User: How can a minibinder grip a surface where exposed hydrophobic groups lie among acidic side chains and backbone that needs hydrogen bonds? The target is a TNase-like domain-containing protein from an unclassified Bosea.

Target sequence: MRTPLLASVLAANLVSSAASQTYEFRAGQAAAIDGDTLRIGAQRIRLSAMDAPELSQVCRSDAGKATLCGRDSRDALARLIRQGVRCAVETHGRYGREVATCTNAAGLDVGREMIRLGWAVPYWRYGGARYSKAYDEALAADVGMHGGTFIDPEQWRRGERW

Starting binder: MKKFLAKVKIRTEEGRLQVFIFEVEQDENGKVVSLKIIYMGSRGGVSDELLEAKKELAKKAVEGEPLSPKAVSILSKYVERVKVYPID

In silico complex, binder last:
């Protein structure tokens, strides 16, 4: 009964989730914490289907020099959301973090743009295939992290270093 | 011991791009003694045969040696670019 009751509550919550929970942030209200997370007040939004370098992550330029790709990625997100952003929640995360697809004031999918600019990679296991065309564009143009070399953000998170 | 990064970009028959980045260690005799994948930019797994051919390409690019005929036959229509970056 507990799991079926929870499933019944989740089914009612799924009906509520089918009504889509959204957050709308006006110009100046949202801040980029890193390349895949933004915040307004206490609310944190993790961008769906993409993975950005960690804030402290170091990449390498085409010339082989160290770059602050984690900060560059955060700054790119900050620019994309500066004029406002609307986020549609997909799942409820832990510790007050929602997972969402977000559209900025220019009508652009923010996660797609982060990938197209080379400041994030698709999270293939978690829906990243929908951003495949943006990824192909970034690879063809050698933009962002693709202008040099980098450790997979997932591997960096697990402690992999140069 | 010398370290390099080898970046391999391929284009699949469907026209999609994939990038693999390897960390490669070379001994004093110019032989590759270690090869590690540090980024694999593909939607899912890749066939073992294709992955091994990409590893050979990274190794041979660092060593300055030609690919085996098998690796050539697997990669000849797919490889867009290989670039090697010395580190240290």
């Amino acid at each position: 009964m507990r799991t079926p009751l929870l499933a019944s509550v989740l089914a009612a919550n799924l009906v509520s989730s089918a009504a889509s929970q959204t957050y709308e942030f006006r110009a100046g209200q949202a801040a980029a914490i890193d390349g895949d997370t933004l915040r307004i007040g206490a609310q944190r939004i993790r961008l769906s289907a993409m993975d950005a370098p960690e804030l402290s992550q170091v990449c390498r330029s085409d010339a082989g020099k160290a770059t602050l790709c984690g900060r560059d990625s955060r700054d790119a997100l900050a620019r994309l959301i500066r004029q406002g952003v609307r986020c549609a929640v997909e799942t409820h995360g832990r510790y007050g973090r929602e997972v969402a697809t977000c559209t900025n004031a220019a009508g652009l999918d923010v996660g797609r743009e982060m990938i197209r600019l080379g400041w994030a990679v698709p999270y293939w296991r978690y829906g990243g295939a929908r951003y495949s065309k943006a990824y192909d564009e970034a690879l063809a143009a050698d933009v962002g992290m693709h202008g040099g070399t980098f450790i997979d953000p997932e591997q960096w998170r697990r402690g992999e270093r140069w | 011991m010398k370290k390099f990064l080898a970046k391999v970009k391929i284009r699949t028959e469907e026209g999609r791009l994939q990038v693999f980045i390897f960390e490669v260690e070379q001994d004093e005799n110019g032989k590759v003694v270690s090869l590690k994948i540090i980024y694999m930019g593909s939607r899912g797994g890749v066939s073992d045969e294709l992955l091994e051919a990409k590893k050979e390409l990274a190794k041979k690019a660092v060593e300055g040696e030609p690919l085996s005929p098998k690796a050539v036959s697997i990669l000849s229509k797919y490889v867009e670019r290989v670039k090697v970056y010395p580190i240290d």

Expert: It has to cover the nonpolar groups while giving polar ones partners in place of water. This 88-residue binder presents a sheet, with hydrophobic residues over target L139, F150 and I151, and basic ones beside target D62, D142 and E160. Every structure and binding change here is a computed prediction, not a measurement. Each variant is compared with the parent sequence, the best binder so far.

User: What happens with K83M+I87N?

Expert: The result is a large predicted loss. In the parent sequence, K83 on strand 4 forms a salt bridge with target D62, and loop residue I87 grazes target R60. Methionine cannot pair charges, but the variant has no reliable placement on the target, so the cause is uncertain.

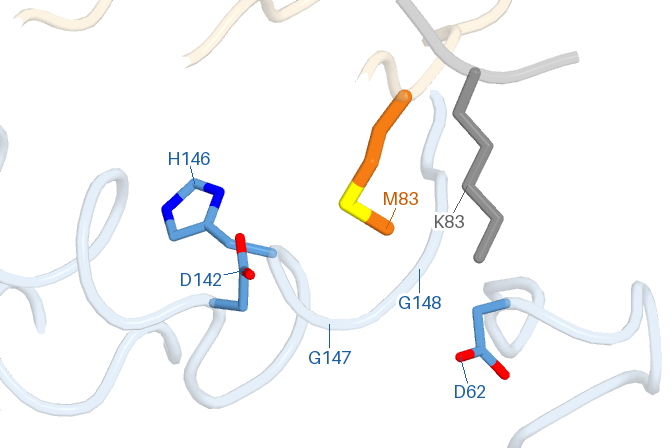
Binder K83M near target D62, D142 and H146, with the old side chain gray, the new one orange and target residues blue. Each close-up shows one of several predicted models, with close polar atoms joined by dashes; the description keeps to bonds found in a majority of the models.

User: And Q18M+Y39A?

Expert: This also gives a large predicted loss. Binder Q18 only brushes target L139, but Y39 on strand 3 lies against target V121, F150 and D152 and hydrogen-bonds to Y135. Removing its ring and hydroxyl is the likelier cause, though no dependable complex emerges to confirm it.

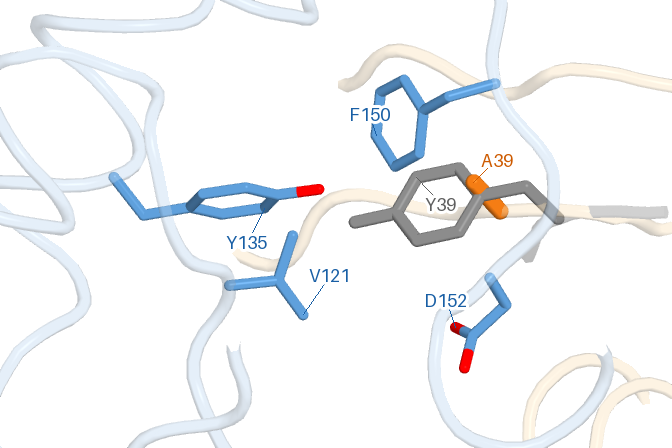
Binder Y39A with target V121, Y135, F150 and D152.

User: How does K7T+G41S+K83R fare?

Expert: A large loss is predicted, with no convincing binding mode. Binder K7 normally hydrogen-bonds to the backbone of target H146 and G148, which threonine may be too short to reach. Serine adds bulk near target W124 and Y135, and arginine reshapes the charge facing target D62, so any of them could contribute.

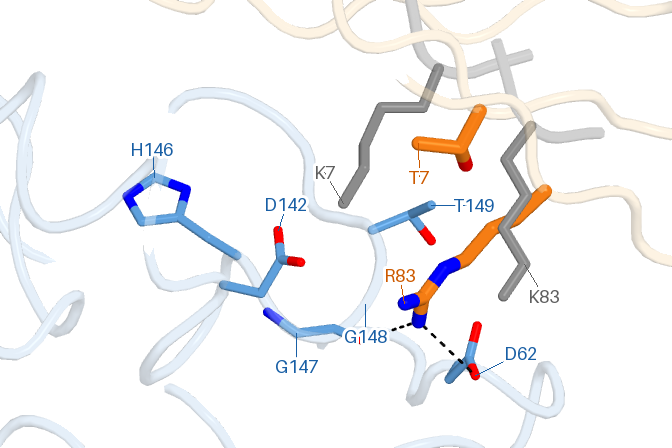
Binder K7T+K83R beside target D62, D142, H146 and G148.

User: What about R43K+R81Q+Y85R?

Expert: It brings a large predicted loss. In the parent sequence, R43 rests on target W124, R81 pairs with target D142, and Y85 covers target D62 and T149. The substitutions remove a flat guanidinium group, a charge and an aromatic ring together, and the new contacts cannot be placed with confidence.

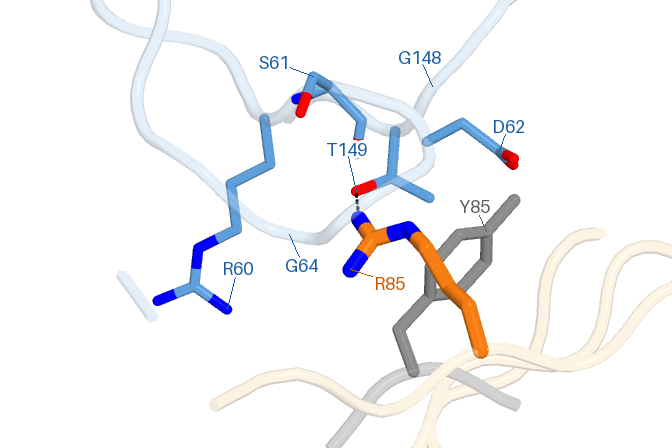
Binder Y85R near target R60, D62 and T149.

User: What does L17V+I37V do?

Expert: There is a predicted loss, though a more moderate one. Binder L17 on strand 2 spans target L139 and A140, whereas the shorter valine reaches only L139. Binder position 37 goes from skimming target Q155 to a backbone hydrogen bond with it. Reduced hydrophobic coverage might outweigh that bond, but neither substitution is isolated.

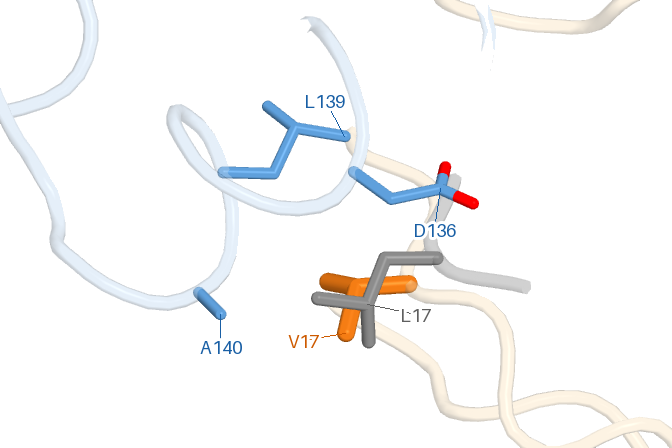
Binder L17V with target D136, L139 and A140.

User: And R43I+Y85H+I87Q?

Expert: The predicted loss is large, and the binder's position becomes uncertain. Histidine offers a smaller ring where binder Y85 meets target D62 and T149, and branched isoleucine may fit target W124 less well than R43 does. Binder I87 has little contact to lose.

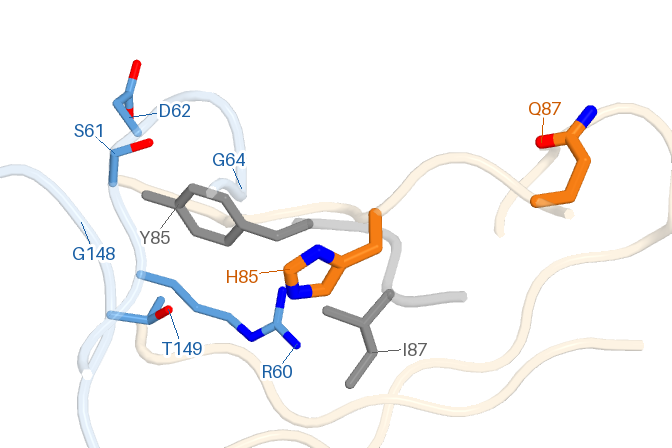
Binder Y85H+I87Q, overlaid on the parent's pose, near target R60, D62 and T149.

User: What comes of I37V+K83E?

Expert: A large predicted loss follows. Binder V37 still just grazes target Q155, but E83 gives up the salt bridge to target D62 and puts a negative charge near target D142. The binder shifts, separating its R81 from target D142 and its L17 from target A140. Charge repulsion is a plausible cause.

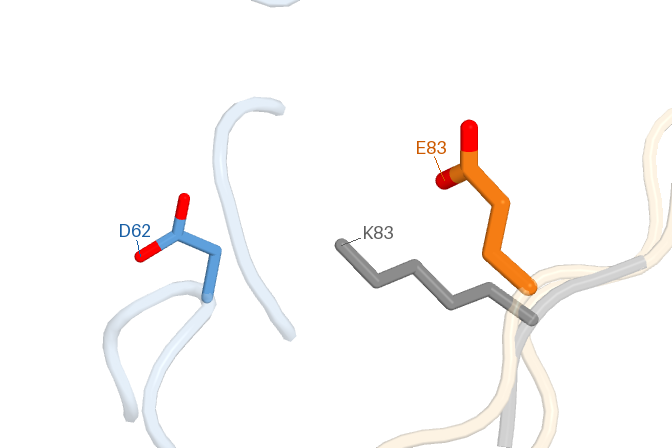
Binder K83E with target D62.

User: How about R43F+I87E?

Expert: That pair shows a large predicted loss. Binder R43 lies on target W124 and I87 brushes target R60, while neither replacement holds a consistent contact. An aromatic side chain does not automatically stack on a nearby tryptophan.

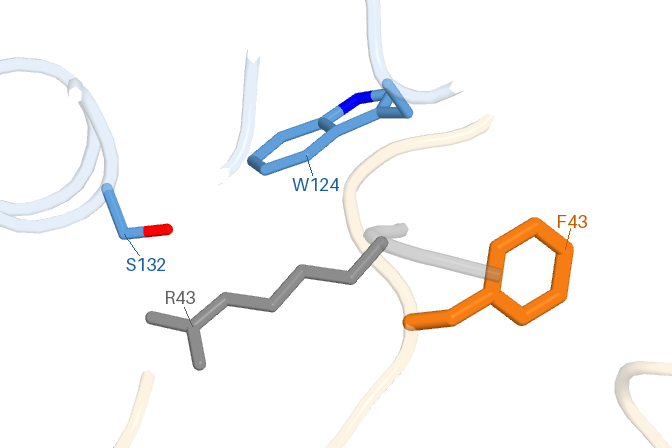
Binder R43F near target W124 and S132.

User: What is the effect of R16K+V19I?

Expert: Predicted binding is essentially unchanged, so the parent sequence stays. Binder K16 keeps a glancing contact with target D136 and adds one with S132. Binder I19 retains target L139 and also reaches F150. These conservative strand 2 substitutions seem tolerated, but the extra contact brings no evident benefit.

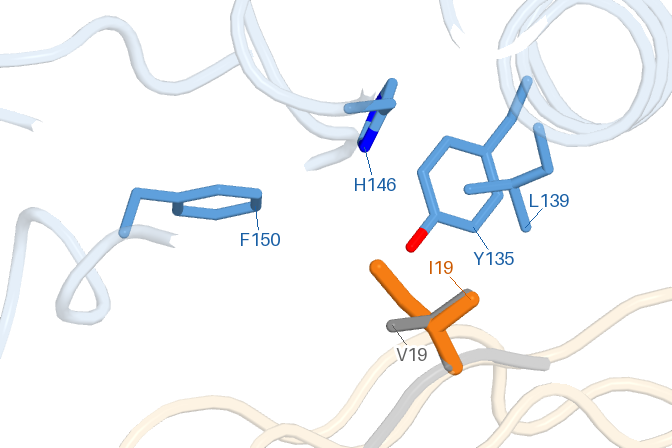
Binder V19I among target Y135, L139, H146 and F150.

User: And V19W+I38N+Y39I?

Expert: The prediction is a large loss, without a trustworthy complex. Binder I38 normally nestles against target I151 and W162, a nonpolar surface that should suit asparagine poorly. Binder Y39 also loses its ring and hydroxyl, and W19 may crowd target L139. Their shares cannot be separated.

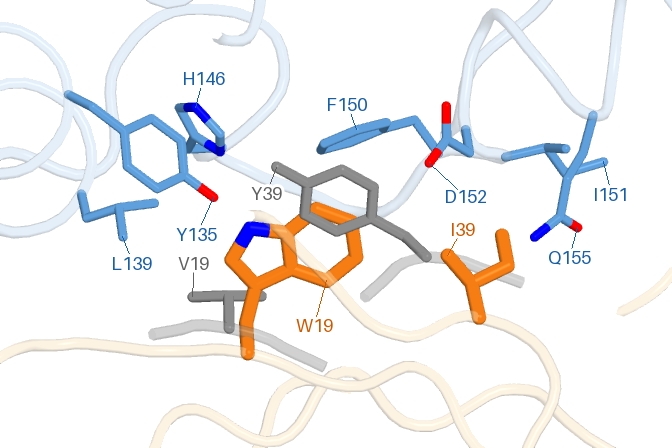
Binder V19W+Y39I, overlaid on the parent's pose, with target Y135, L139, F150 and D152.

User: Where does R16S+K83E lead?

Expert: It leads to a large predicted loss and no reliable placement. Binder R16 has only a marginal contact with target D136, so suspicion falls again on K83E, which puts an acid beside an acidic part of the target.

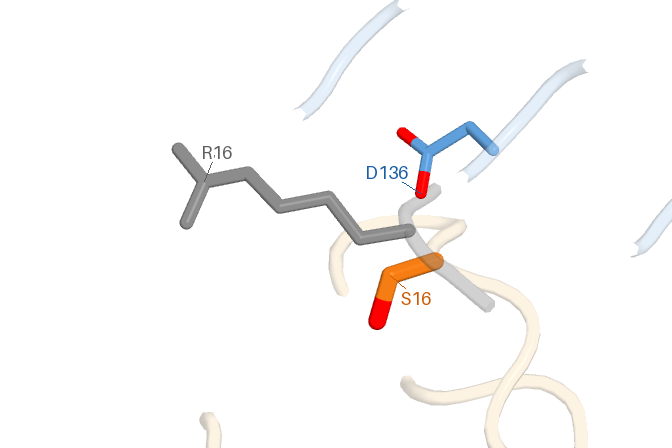
Binder R16S, overlaid on the parent's pose, near target D136.

User: What about Y39V+Y85T?

Expert: Here too the predicted loss is large. Short branched side chains probably cannot cover the surface that binder Y39 meets around target F150, or that Y85 meets around target T149. The variant's own contacts are too uncertain to read.

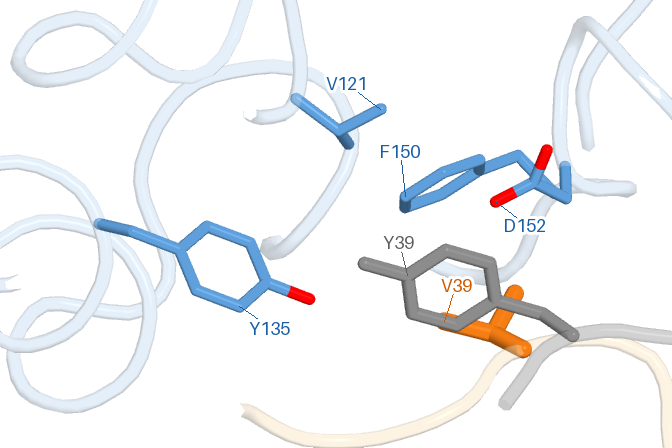
Binder Y39V with target V121, Y135, F150 and D152.

User: How does E14D+I38L+S42D compare?

Expert: It gives a predicted gain and becomes the parent sequence. Binder L38, like isoleucine, sits against target I151 and W162 and keeps a backbone-to-backbone hydrogen bond with D152. Binder D42 trades serine's backbone hydrogen bond to target W124 for a faint touch, and position 14 has no stable contact either way. Leucine may fit better, but the contacts do not explain the gain.

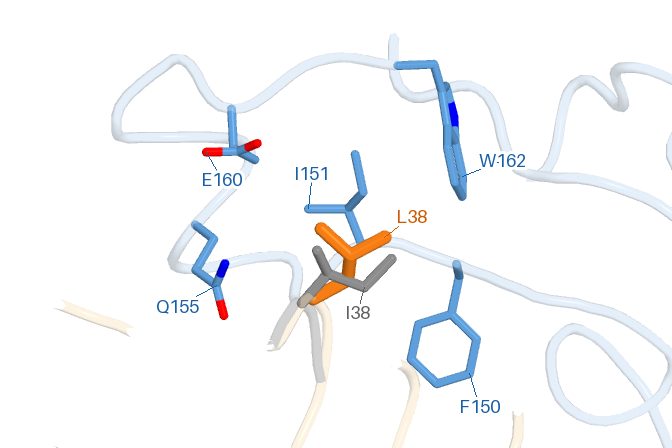
Binder I38L among target I151, Q155, E160 and W162.

User: What happens with Y39W+G41F+R43K?

Expert: A large loss is predicted, with no credible binding mode. Bulkier rings at binder positions 39 and 41 may crowd the region around target Y135. In this parent sequence, R43 also contacts target W124 and Y135 and pairs with D136, an arrangement lysine might not reproduce.

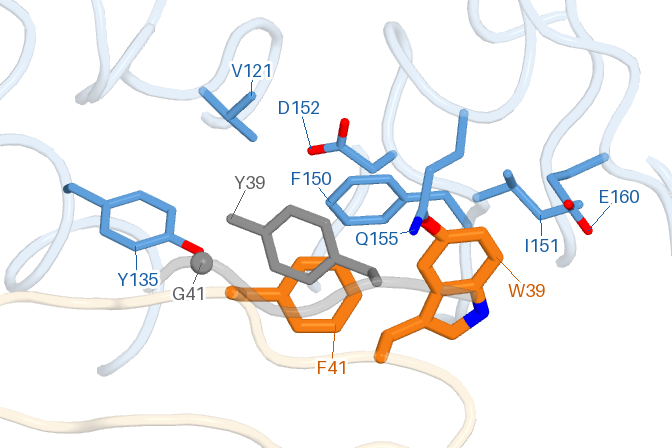
Binder Y39W+G41F near target V121, Y135, F150 and D152.

User: And I10Y+K54I?

Expert: This is a predicted gain, and both substitutions join the parent sequence. Neither binder position, on strand 1 and helix 1 respectively, steadily touches the target before or after. Elsewhere, binder L17 gains contact with target D136, and L38 gains contact with target E160 and a backbone hydrogen bond to Q155. Binder L38 leaves target W162, while R43 loses target W124 and its D136 salt bridge. The effect may be indirect, through the binder's own packing.

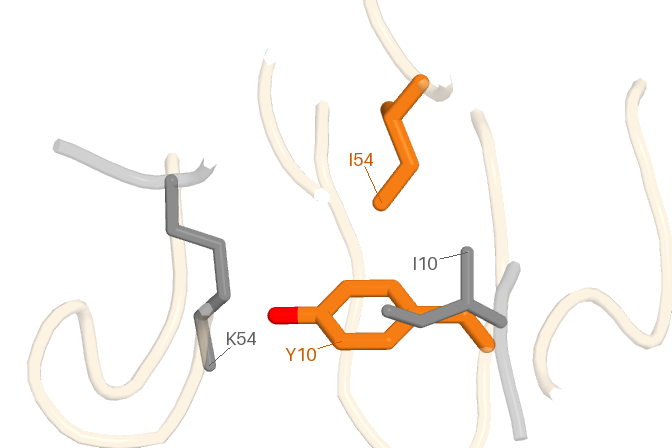
Binder I10Y+K54I, with no target residue close enough to draw.

User: What does L5R+R81Q do?

Expert: Predicted binding holds about level, and the parent sequence stays. Binder R5 keeps leucine's contacts with target T149 and W162, presumably through its hydrocarbon stem, and adds R60. Binder L38 exchanges target E160 for W162. Q81 loses the salt bridge to target D142, and binder K83 loses its bridge to target D62, so neither bridge seems indispensable here.

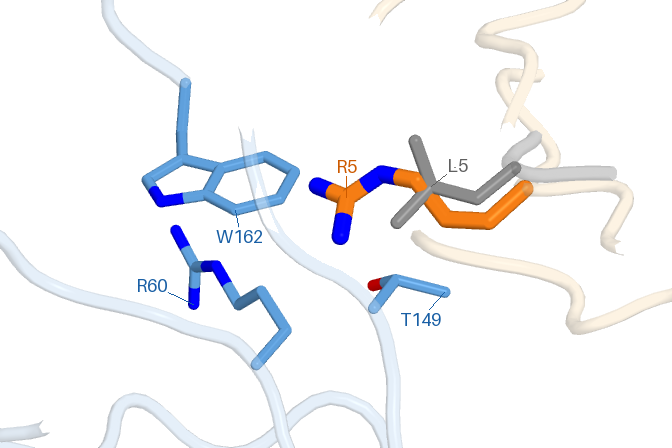
Binder L5R with target R60, T149 and W162.

User: How about L17M+D42G?

Expert: Neither a clear gain nor a clear loss is predicted, so these are not carried forward. Binder M17 keeps target D136 and L139 but loses A140, suggesting that this contact alone may not explain the result with L17V+I37V. Binder G42 replaces packing against target W124 with a backbone hydrogen bond. New contacts may compensate: binder K9 settles against target L139, and R43 against target W124 and A129.

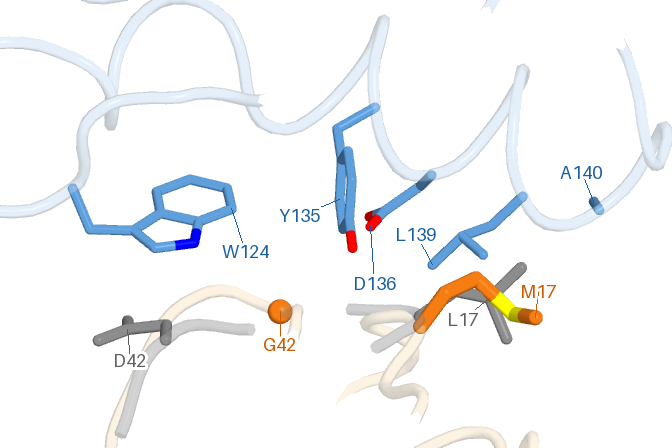
Binder L17M+D42G near target W124, D136, L139 and A140.

User: Which design comes out best overall?

Expert: The one carrying I10Y+E14D+I38L+S42D+K54I, with a large predicted gain over the start and a confidently modelled interface.

Final binder: MKKFLAKVKYRTEDGRLQVFIFEVEQDENGKVVSLKILYMGDRGGVSDELLEAIKELAKKAVEGEPLSPKAVSILSKYVERVKVYPID

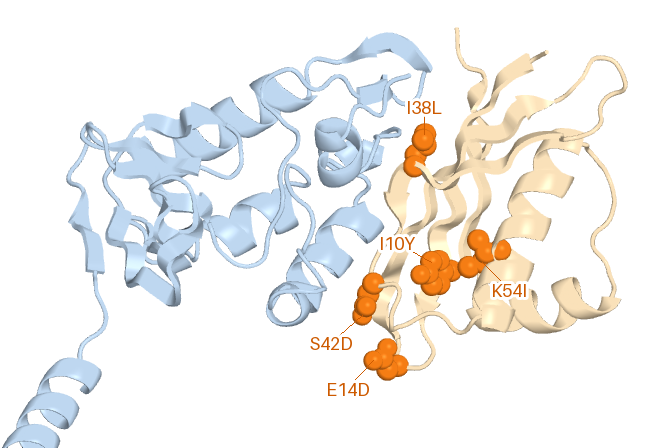
The whole final complex, with the target pale blue, the binder pale orange and side chains that differ from the start as orange spheres.

User: What does this target want from a binder?

Expert: The predictions favor a sheet that combines hydrophobic coverage with backbone hydrogen bonds. On strand 3, binder L38 covers target I151 and pairs with the backbone of D152, while binder Y39 supplies a ring for target V121 and F150 and a hydrogen bond to Y135. Binder L5, L17, V19, I21 and Y85 extend the coverage across target L139, T149, F150 and W162, with some latitude at positions 5, 17 and 19.

Around that core, the predictions favor long basic side chains: binder K7 for the backbone of target H146 and G148, K9 and R81 for target D142, K36 for target E160, and K83 for target D62, although not every bridge appears necessary. They argue against an acid at binder position 83 and against replacing Y39, R43 or Y85. Each such variant shows a large predicted loss, though always alongside other substitutions, and R43 has no firm contact in the final design. Positions away from the interface, such as binder 10 and 54, also deserve attention.